# Designing a minibinder for a Psychrobacter AraC-family regulator

A methionine sits on an open β-strand at the heart of this site, with helices on either side. The target is an AraC-family transcriptional regulator from Psychrobacter, possibly just one domain of it, and the minibinder has 92 residues. All structures and binding changes here are computed from predicted interfaces, not measured.

Target sequence: MQTLTALLFDDFETLDLFGPIEMFGCLPEHYRLQFASLNGGIIHSKHGVAMQTVAVSELAHQTDILLMVGGMVLASKSITDHFCRR

Starting binder: GDDDLPFALIQISTSIRKNASGQPVLRFLVRKVNPDKVDPEAEAKLIAATKKRFGDRVEFVYDENDPSLTEDERKAFHSPEQEAMARALRAQ

Modelled complex:
Amino acid sequence: MQTLTALLFDDFETLDLFGPIEMFGCLPEHYRLQFASLNGGIIHSKHGVAMQTVAVSELAHQTDILLMVGGMVLASKSITDHFCRR
Amino acid sequence: GDDDLPFALIQISTSIRKNASGQPVLRFLVRKVNPDKVDPEAEAKLIAATKKRFGDRVEFVYDENDPSLTEDERKAFHSPEQEAMARALRAQ
């Protein structure tokens, strides 16, 4: 069982998330899916799909796979520190 | 460096193209930055399960030099935003 964390940000490419999530969801015995953003809360895709997320600080330590999707994302020392400090 | 990360970093972009029969194909453009942290048996099962469900309506591209890539797909394969995040993670 590996924990996969999708890192989301406002205006993320909708299909770049849900395409991969449909794929990983085919194997629930192998992948636990989590959805994160810098501060948690609701993140909207480019086409307005609302996703409830948890703050990176709460999920980073248990992440085995970090999934990055297309769209605008800002490199952040805070995000990097949470994932690299495990 | 990338091989020192405690997790796998996977960058996925998607593209929809039509095959020779005019049917839409969802293409997964997959870049693995730290592949040694990926369980290869789970990944093989994942690809097989996806192909079983969707057949020829899905494709996977791992090679950025794949001759099937269009210029738009090649740009999506190497998102500047994703590259900046990967570079920031490697600097840790």

The binder's first strand pairs with the target strand carrying that methionine, M68. Its first helix lies against target E22 to Y31, and its third against target V73 to C84. Each variant mutates the current lead, initially the starting binder, and is compared with it.

## The central sheet and first helix

Problem: Is the I12L/F28Q/A84L variant predicted to bind worse than the current lead?

Solution: Yes, worse. On the first strand, L12 keeps isoleucine's contacts. On the second, Q28 trades the ring's contacts with target G19 and P20 for M23, while L84 in the third helix has no steady partner. Uncovering that nonpolar patch may contribute, as may the third helix's lost contacts with target I79 and T80.

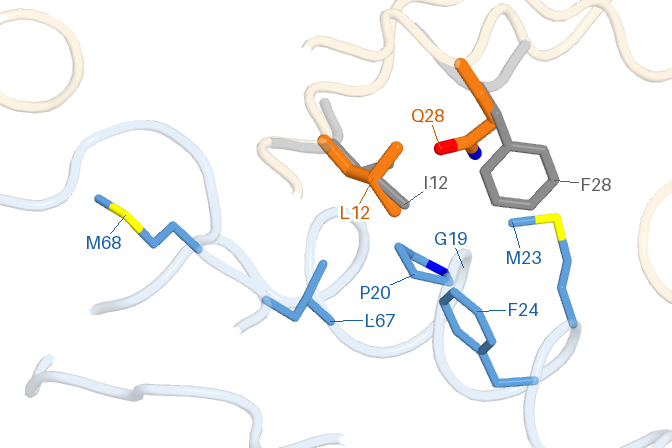
I12L and F28Q near target G19, P20, M23 and M68, with old side chains gray, new ones orange and target residues blue. These views use one predicted model apiece and draw its polar contacts as dashes; the description keeps to bonds found in a majority of the models.

Problem: Would A8W/S13I be a predicted gain or loss for binding?

Solution: A large loss. Both first-strand positions keep their contacts, including the backbone hydrogen bonds from position 8 to target D64 and L66. Binder I12, however, loses its bond to target M68, so the added bulk may disturb the pairing farther along.

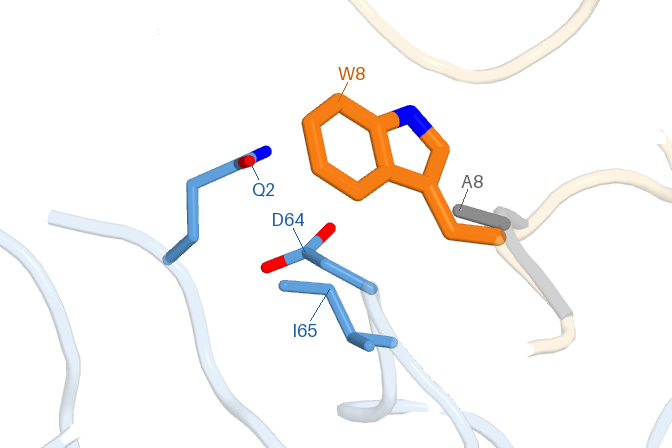
A8W beside target D64 and I65.

Problem: Is E43K/F54Q an upgrade in the model?

Solution: No, a downgrade. In the first helix, position 43 only grazes target Y31 with either charge. F54 rests against target E22, and glutamine gives that up, a possible but unproven cause.

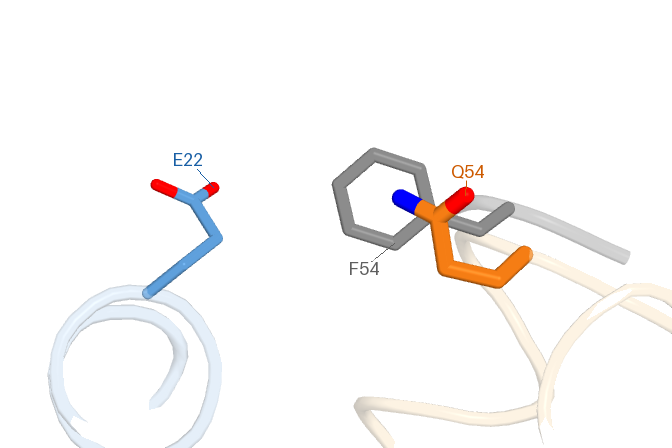
F54Q beside target E22.

Problem: Is A8P/Q82F expected to make the binder stickier?

Solution: No, less sticky. Proline has no backbone NH, and P8 loses the bond to target D64. In the third helix, F82 still touches target M68 but cannot reproduce glutamine's hydrogen bonds to the backbone of M68 and V69. Either loss could matter.

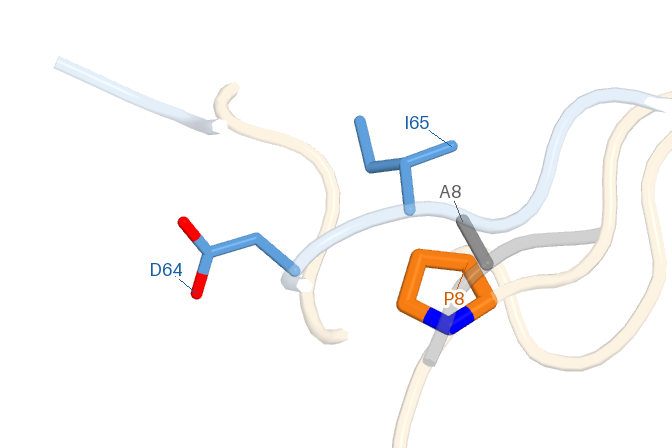
A8P beside target D64 and I65.

Problem: How does I10M/L46W/F60L alter predicted recognition of the target?

Solution: It is essentially unchanged, and the current lead stays. M10 keeps its strand pairing while shifting from target I65 to F24 and L67. W46, in the first helix, exchanges target Y31 for P20, and L60, on the third strand, lets go of target M23. These hydrophobic rearrangements may offset one another.

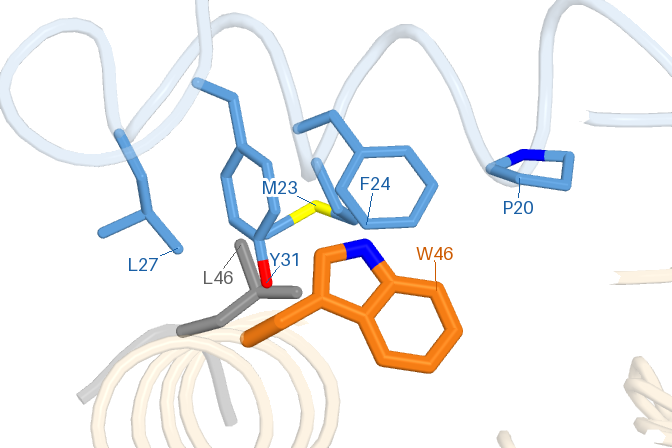
L46W among target P20, M23, F24, L27 and Y31.

Problem: Is A8S/T14F/K45R neutral for predicted binding?

Solution: No, it is severely detrimental, and the model cannot place the binder reliably. Previously, A8 paired with the target strand, T14 hydrogen-bonded to target D16, and K45 skimmed target L27 and H30. A ring might crowd position 14, but there are no dependable new contacts to check.

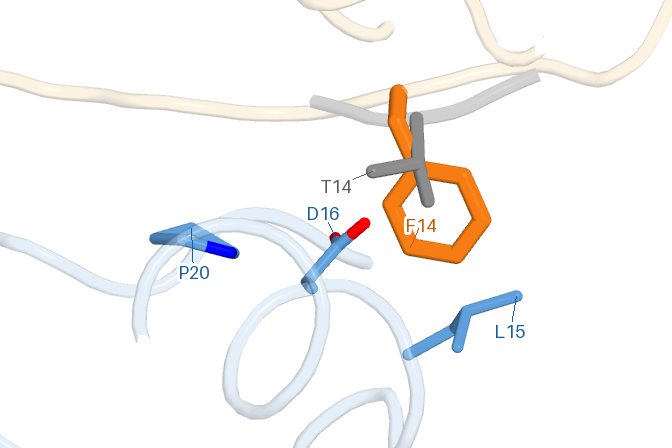
T14F near target L15, D16 and P20.

Problem: Is A42H/F60Y computed to bind worse than the current lead?

Solution: Yes, worse. In the first helix, H42 adds a hydrogen bond to target H30 and lies against H30 and Y31, where alanine made little contact. Y60 still meets target M23. The contacts do not explain the decline.

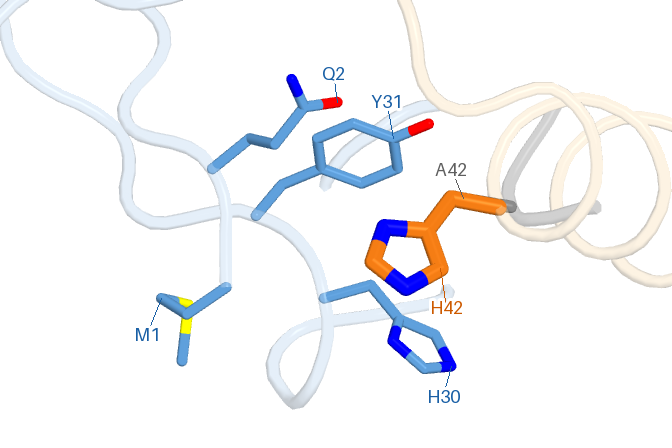
A42H beside target H30 and Y31.

Problem: Would the model count I12Q/F60S as a gain or a loss?

Solution: Neither, so it is not kept. Q12 retains target P20 and the backbone bond to M68, while binder I10 takes over contact with target L67. S60 leaves target M23. As with F60L, this suggests that the ring at position 60 is dispensable.

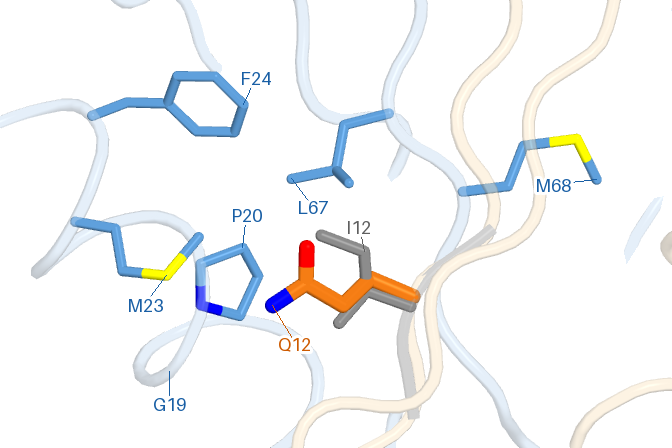
I12Q near target P20, L67 and M68.

## The third helix and the strand edge

Problem: Is M85F/A88L a predicted upgrade?

Solution: Yes, and it becomes the current lead. In the third helix, M85 touched target M68 and I79, whereas F85 also reaches L7, L66, A75 and T80. L88 settles against target A75, S76 and T80, a surface alanine hardly reached. The larger hydrophobic side chains probably fill this groove better, though their separate contributions are unknown.

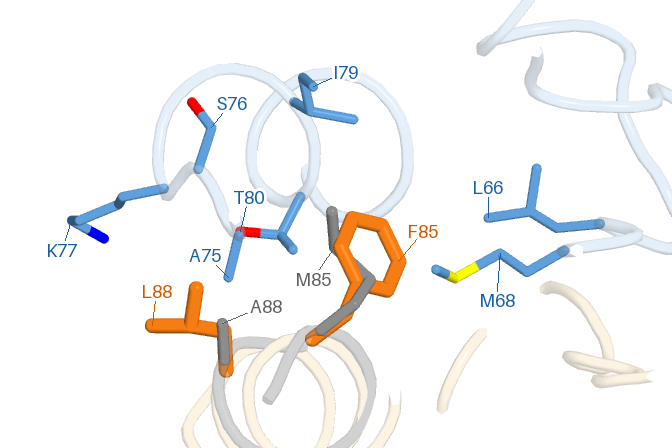
M85F and A88L among target L66, M68, A75, S76, I79 and T80.

Problem: Does A8N/E81K/Q82R make the binder stickier in the prediction?

Solution: No, much less sticky. N8 keeps its strand pairing and touches target I65, while K81 adds target M72 to its contact with V73. R82 loses glutamine's hydrogen bond to the backbone of target V69. That loss, or a polar amide against I65, could be costly.

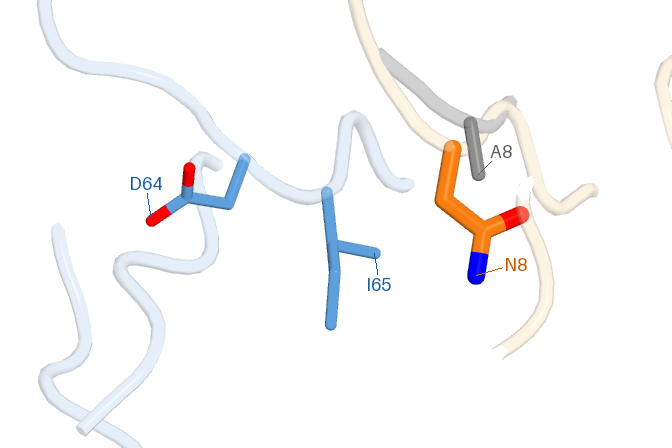
A8N beside target D64 and I65.

## The first helix and the loop before it

Problem: How does V38A/R53Q alter modelled recognition?

Solution: Recognition worsens sharply. Loop residue V38 only brushed target Q2, and alanine has no steady contact. In the first helix, R53 formed a salt bridge with target E22, which the shorter, neutral glutamine hardly reaches. The missing charge pair is the likelier cause.

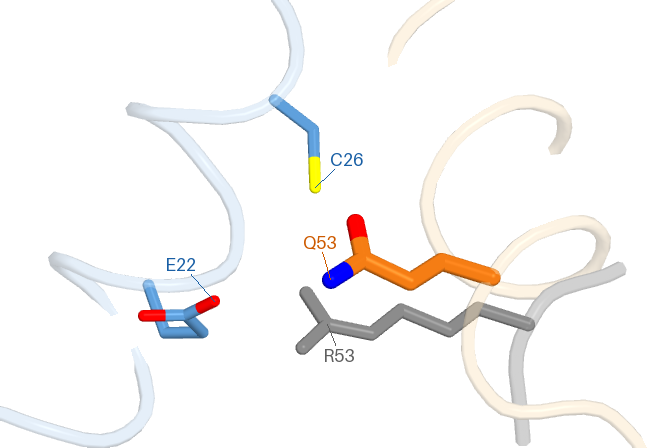
R53Q near target E22 and C26.

Problem: Is V38Y/L46F expected to be neutral for binding?

Solution: No, it is strongly detrimental. Y38 finds no steady partner, and the binder's loop loses its backbone bonds to target Q2. F46 keeps target M23, F24 and L27 but drops Y31. The tolerated L46W variant also dropped Y31, so neither that loss nor ring size is a sufficient explanation.

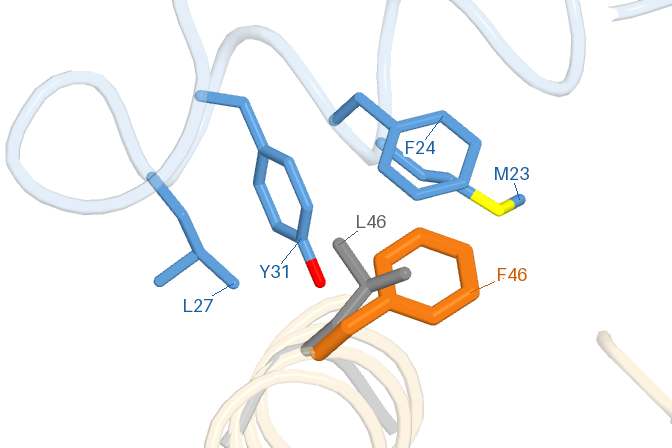
L46F among target M23, F24, L27 and Y31.

Problem: Is I12A/D39Y/K45I predicted to bind worse than the current lead?

Solution: Yes, far worse. A12 keeps its backbone bond but no longer reaches target P20 or L67, perhaps leaving a cavity. Loop residue Y39 swaps a backbone bond to target Q2 for contact with H30, and I45 moves from target H30 to L27. The blame could be shared.

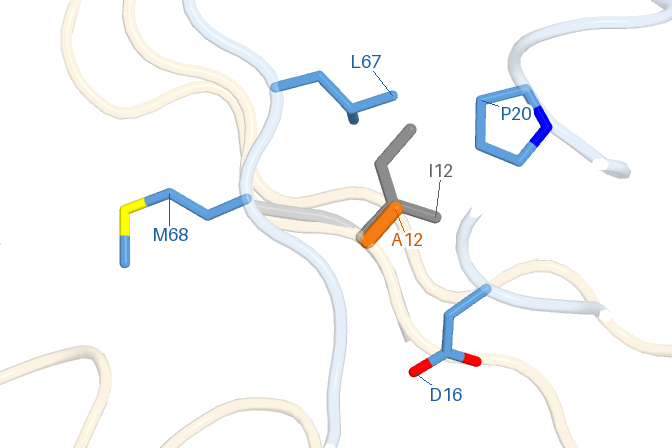
I12A near target P20, L67 and M68.

Problem: Would I12R/L46A be a computed gain or loss?

Solution: A loss. R12 preserves isoleucine's contacts but puts a charge near nonpolar target P20 and L67. A46 keeps target M23 and L27 while losing F24 and Y31. Both a partly buried charge and thinner packing are plausible costs.

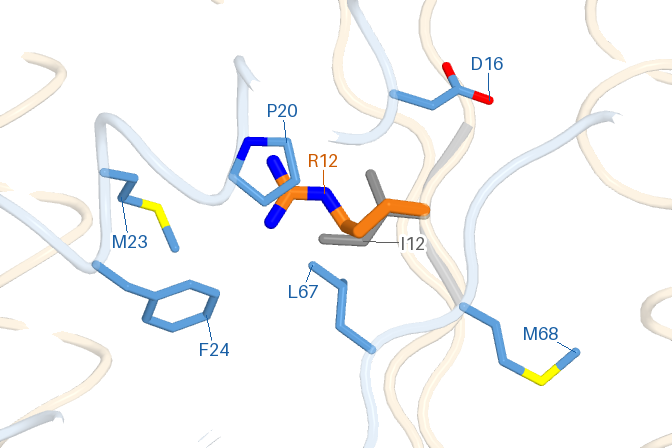
I12R near target D16, P20, L67 and M68.

## The paired strand and its neighbours

Problem: Does the model see I10N/K37E as an upgrade?

Solution: No, a steep downgrade, with no trustworthy bound arrangement. I10 lay against target I65 and L67 in the middle of the strand pairing, and the backbone of loop residue K37 bonded to target Q2. Asparagine probably suits that greasy centre poorly, although the charge reversal may also matter.

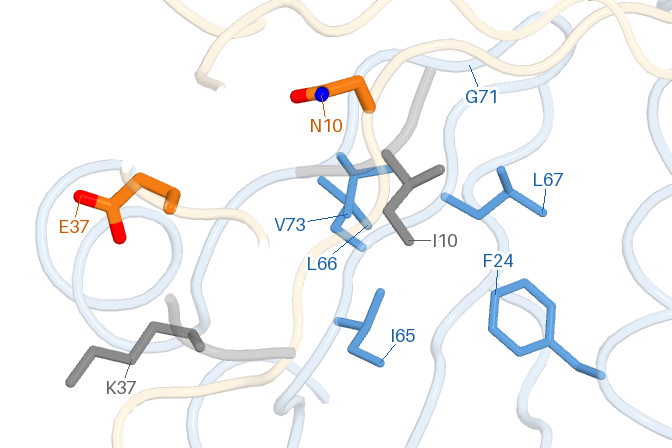
I10N and K37E, with target F24, I65, L66 and L67.

Problem: Is F7W/L9K predicted to make the binder stickier?

Solution: No, far less sticky, and the modelled complex is again uncertain. F7, just before the first strand, covered target D64, L66 and F83, while L9 covered L66 and M68. A bulkier ring and a charged lysine may be hard to accommodate on this largely hydrophobic face.

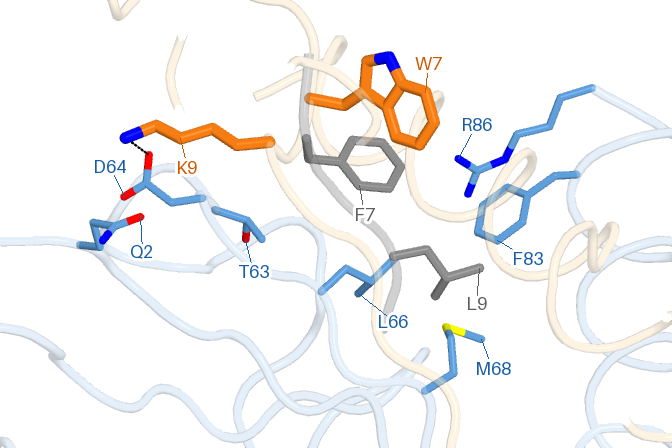
F7W and L9K near target D64, L66, M68 and F83.

Problem: How does F28D/L89Q alter computed recognition?

Solution: Recognition becomes much worse. D28 gives up target G19 and P20 and only grazes M23, while Q89 in the third helix loses target T80. Both replace hydrophobic packing with polar groups. The decline echoes the F28Q variant, though neither isolates position 28.

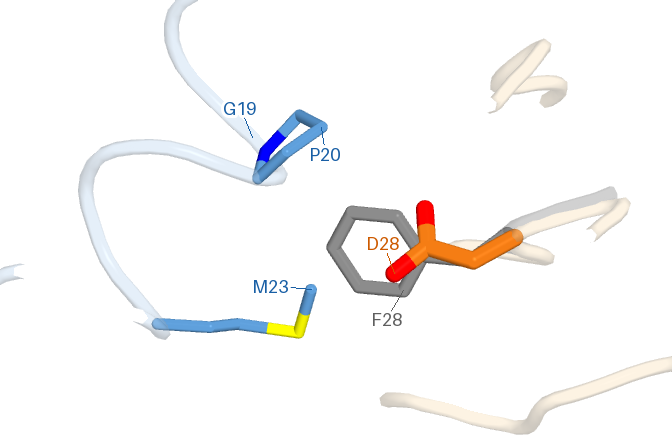
F28D near target G19, P20 and M23.

Problem: Is A8I/S13N/T14V neutral for predicted binding?

Solution: No, it is beneficial, and it becomes the current lead. I8 keeps the strand pairing and rests on target I65. N13 hydrogen-bonds to target D16, which serine scarcely touched. V14 gives up threonine's side-chain bond to D16 but retains the backbone bond and contact with target L15.

Isoleucine and valine favour strands, and asparagine may take over threonine's polar role. Touching I65 cannot be the whole explanation, since W8, P8 and N8 did so in poorer variants.

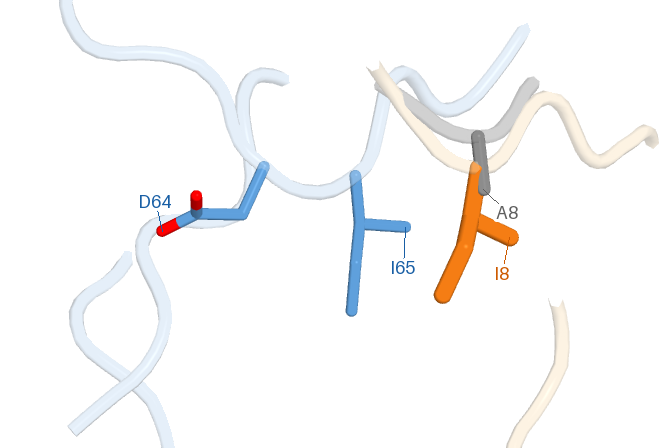
A8I beside target D64 and I65.

## The complete interface

The best design combines M85F/A88L with A8I/S13N/T14V. It is predicted to bind far better than the starting binder, with a confidently modelled interface.

Final binder: GDDDLPFILIQINVSIRKNASGQPVLRFLVRKVNPDKVDPEAEAKLIAATKKRFGDRVEFVYDENDPSLTEDERKAFHSPEQEAFARLLRAQ

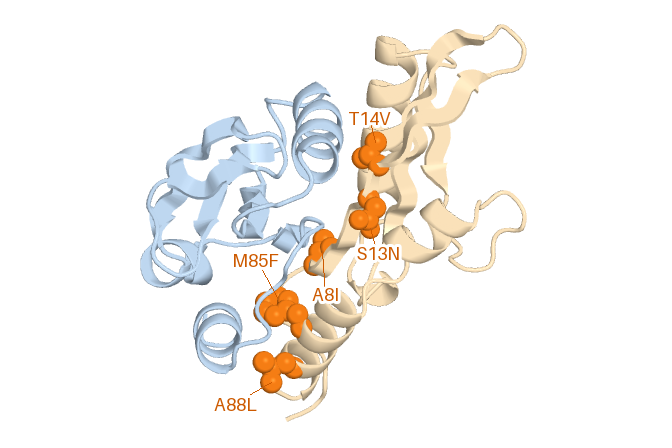
The final complex, with the target pale blue, the binder pale orange and side chains that differ from the start as orange spheres.

## What this target wants

The predictions favour a binder strand paired with target D64, L66 and M68, with hydrophobic side chains at binder positions 7 to 10. Position 12 seems to need enough length to reach target P20. Beyond it, the favoured combination is a hydrogen-bonding N13 for target D16 and a compact V14 against target L15.

On one flank, the predictions favour binder F28 over target G19 and P20, a substantial hydrophobic residue at 46, and R53 opposite target E22. On the other, they favour Q82 bonding to the target backbone, with F85, L88 and L89 covering the groove around target T80. Position 60 appears more forgiving.

They argue against proline in the paired strand, polar replacements at 9, 10 or 28, and breaking the salt bridge. Because every variant combines mutations, these preferences remain inferences about individual positions.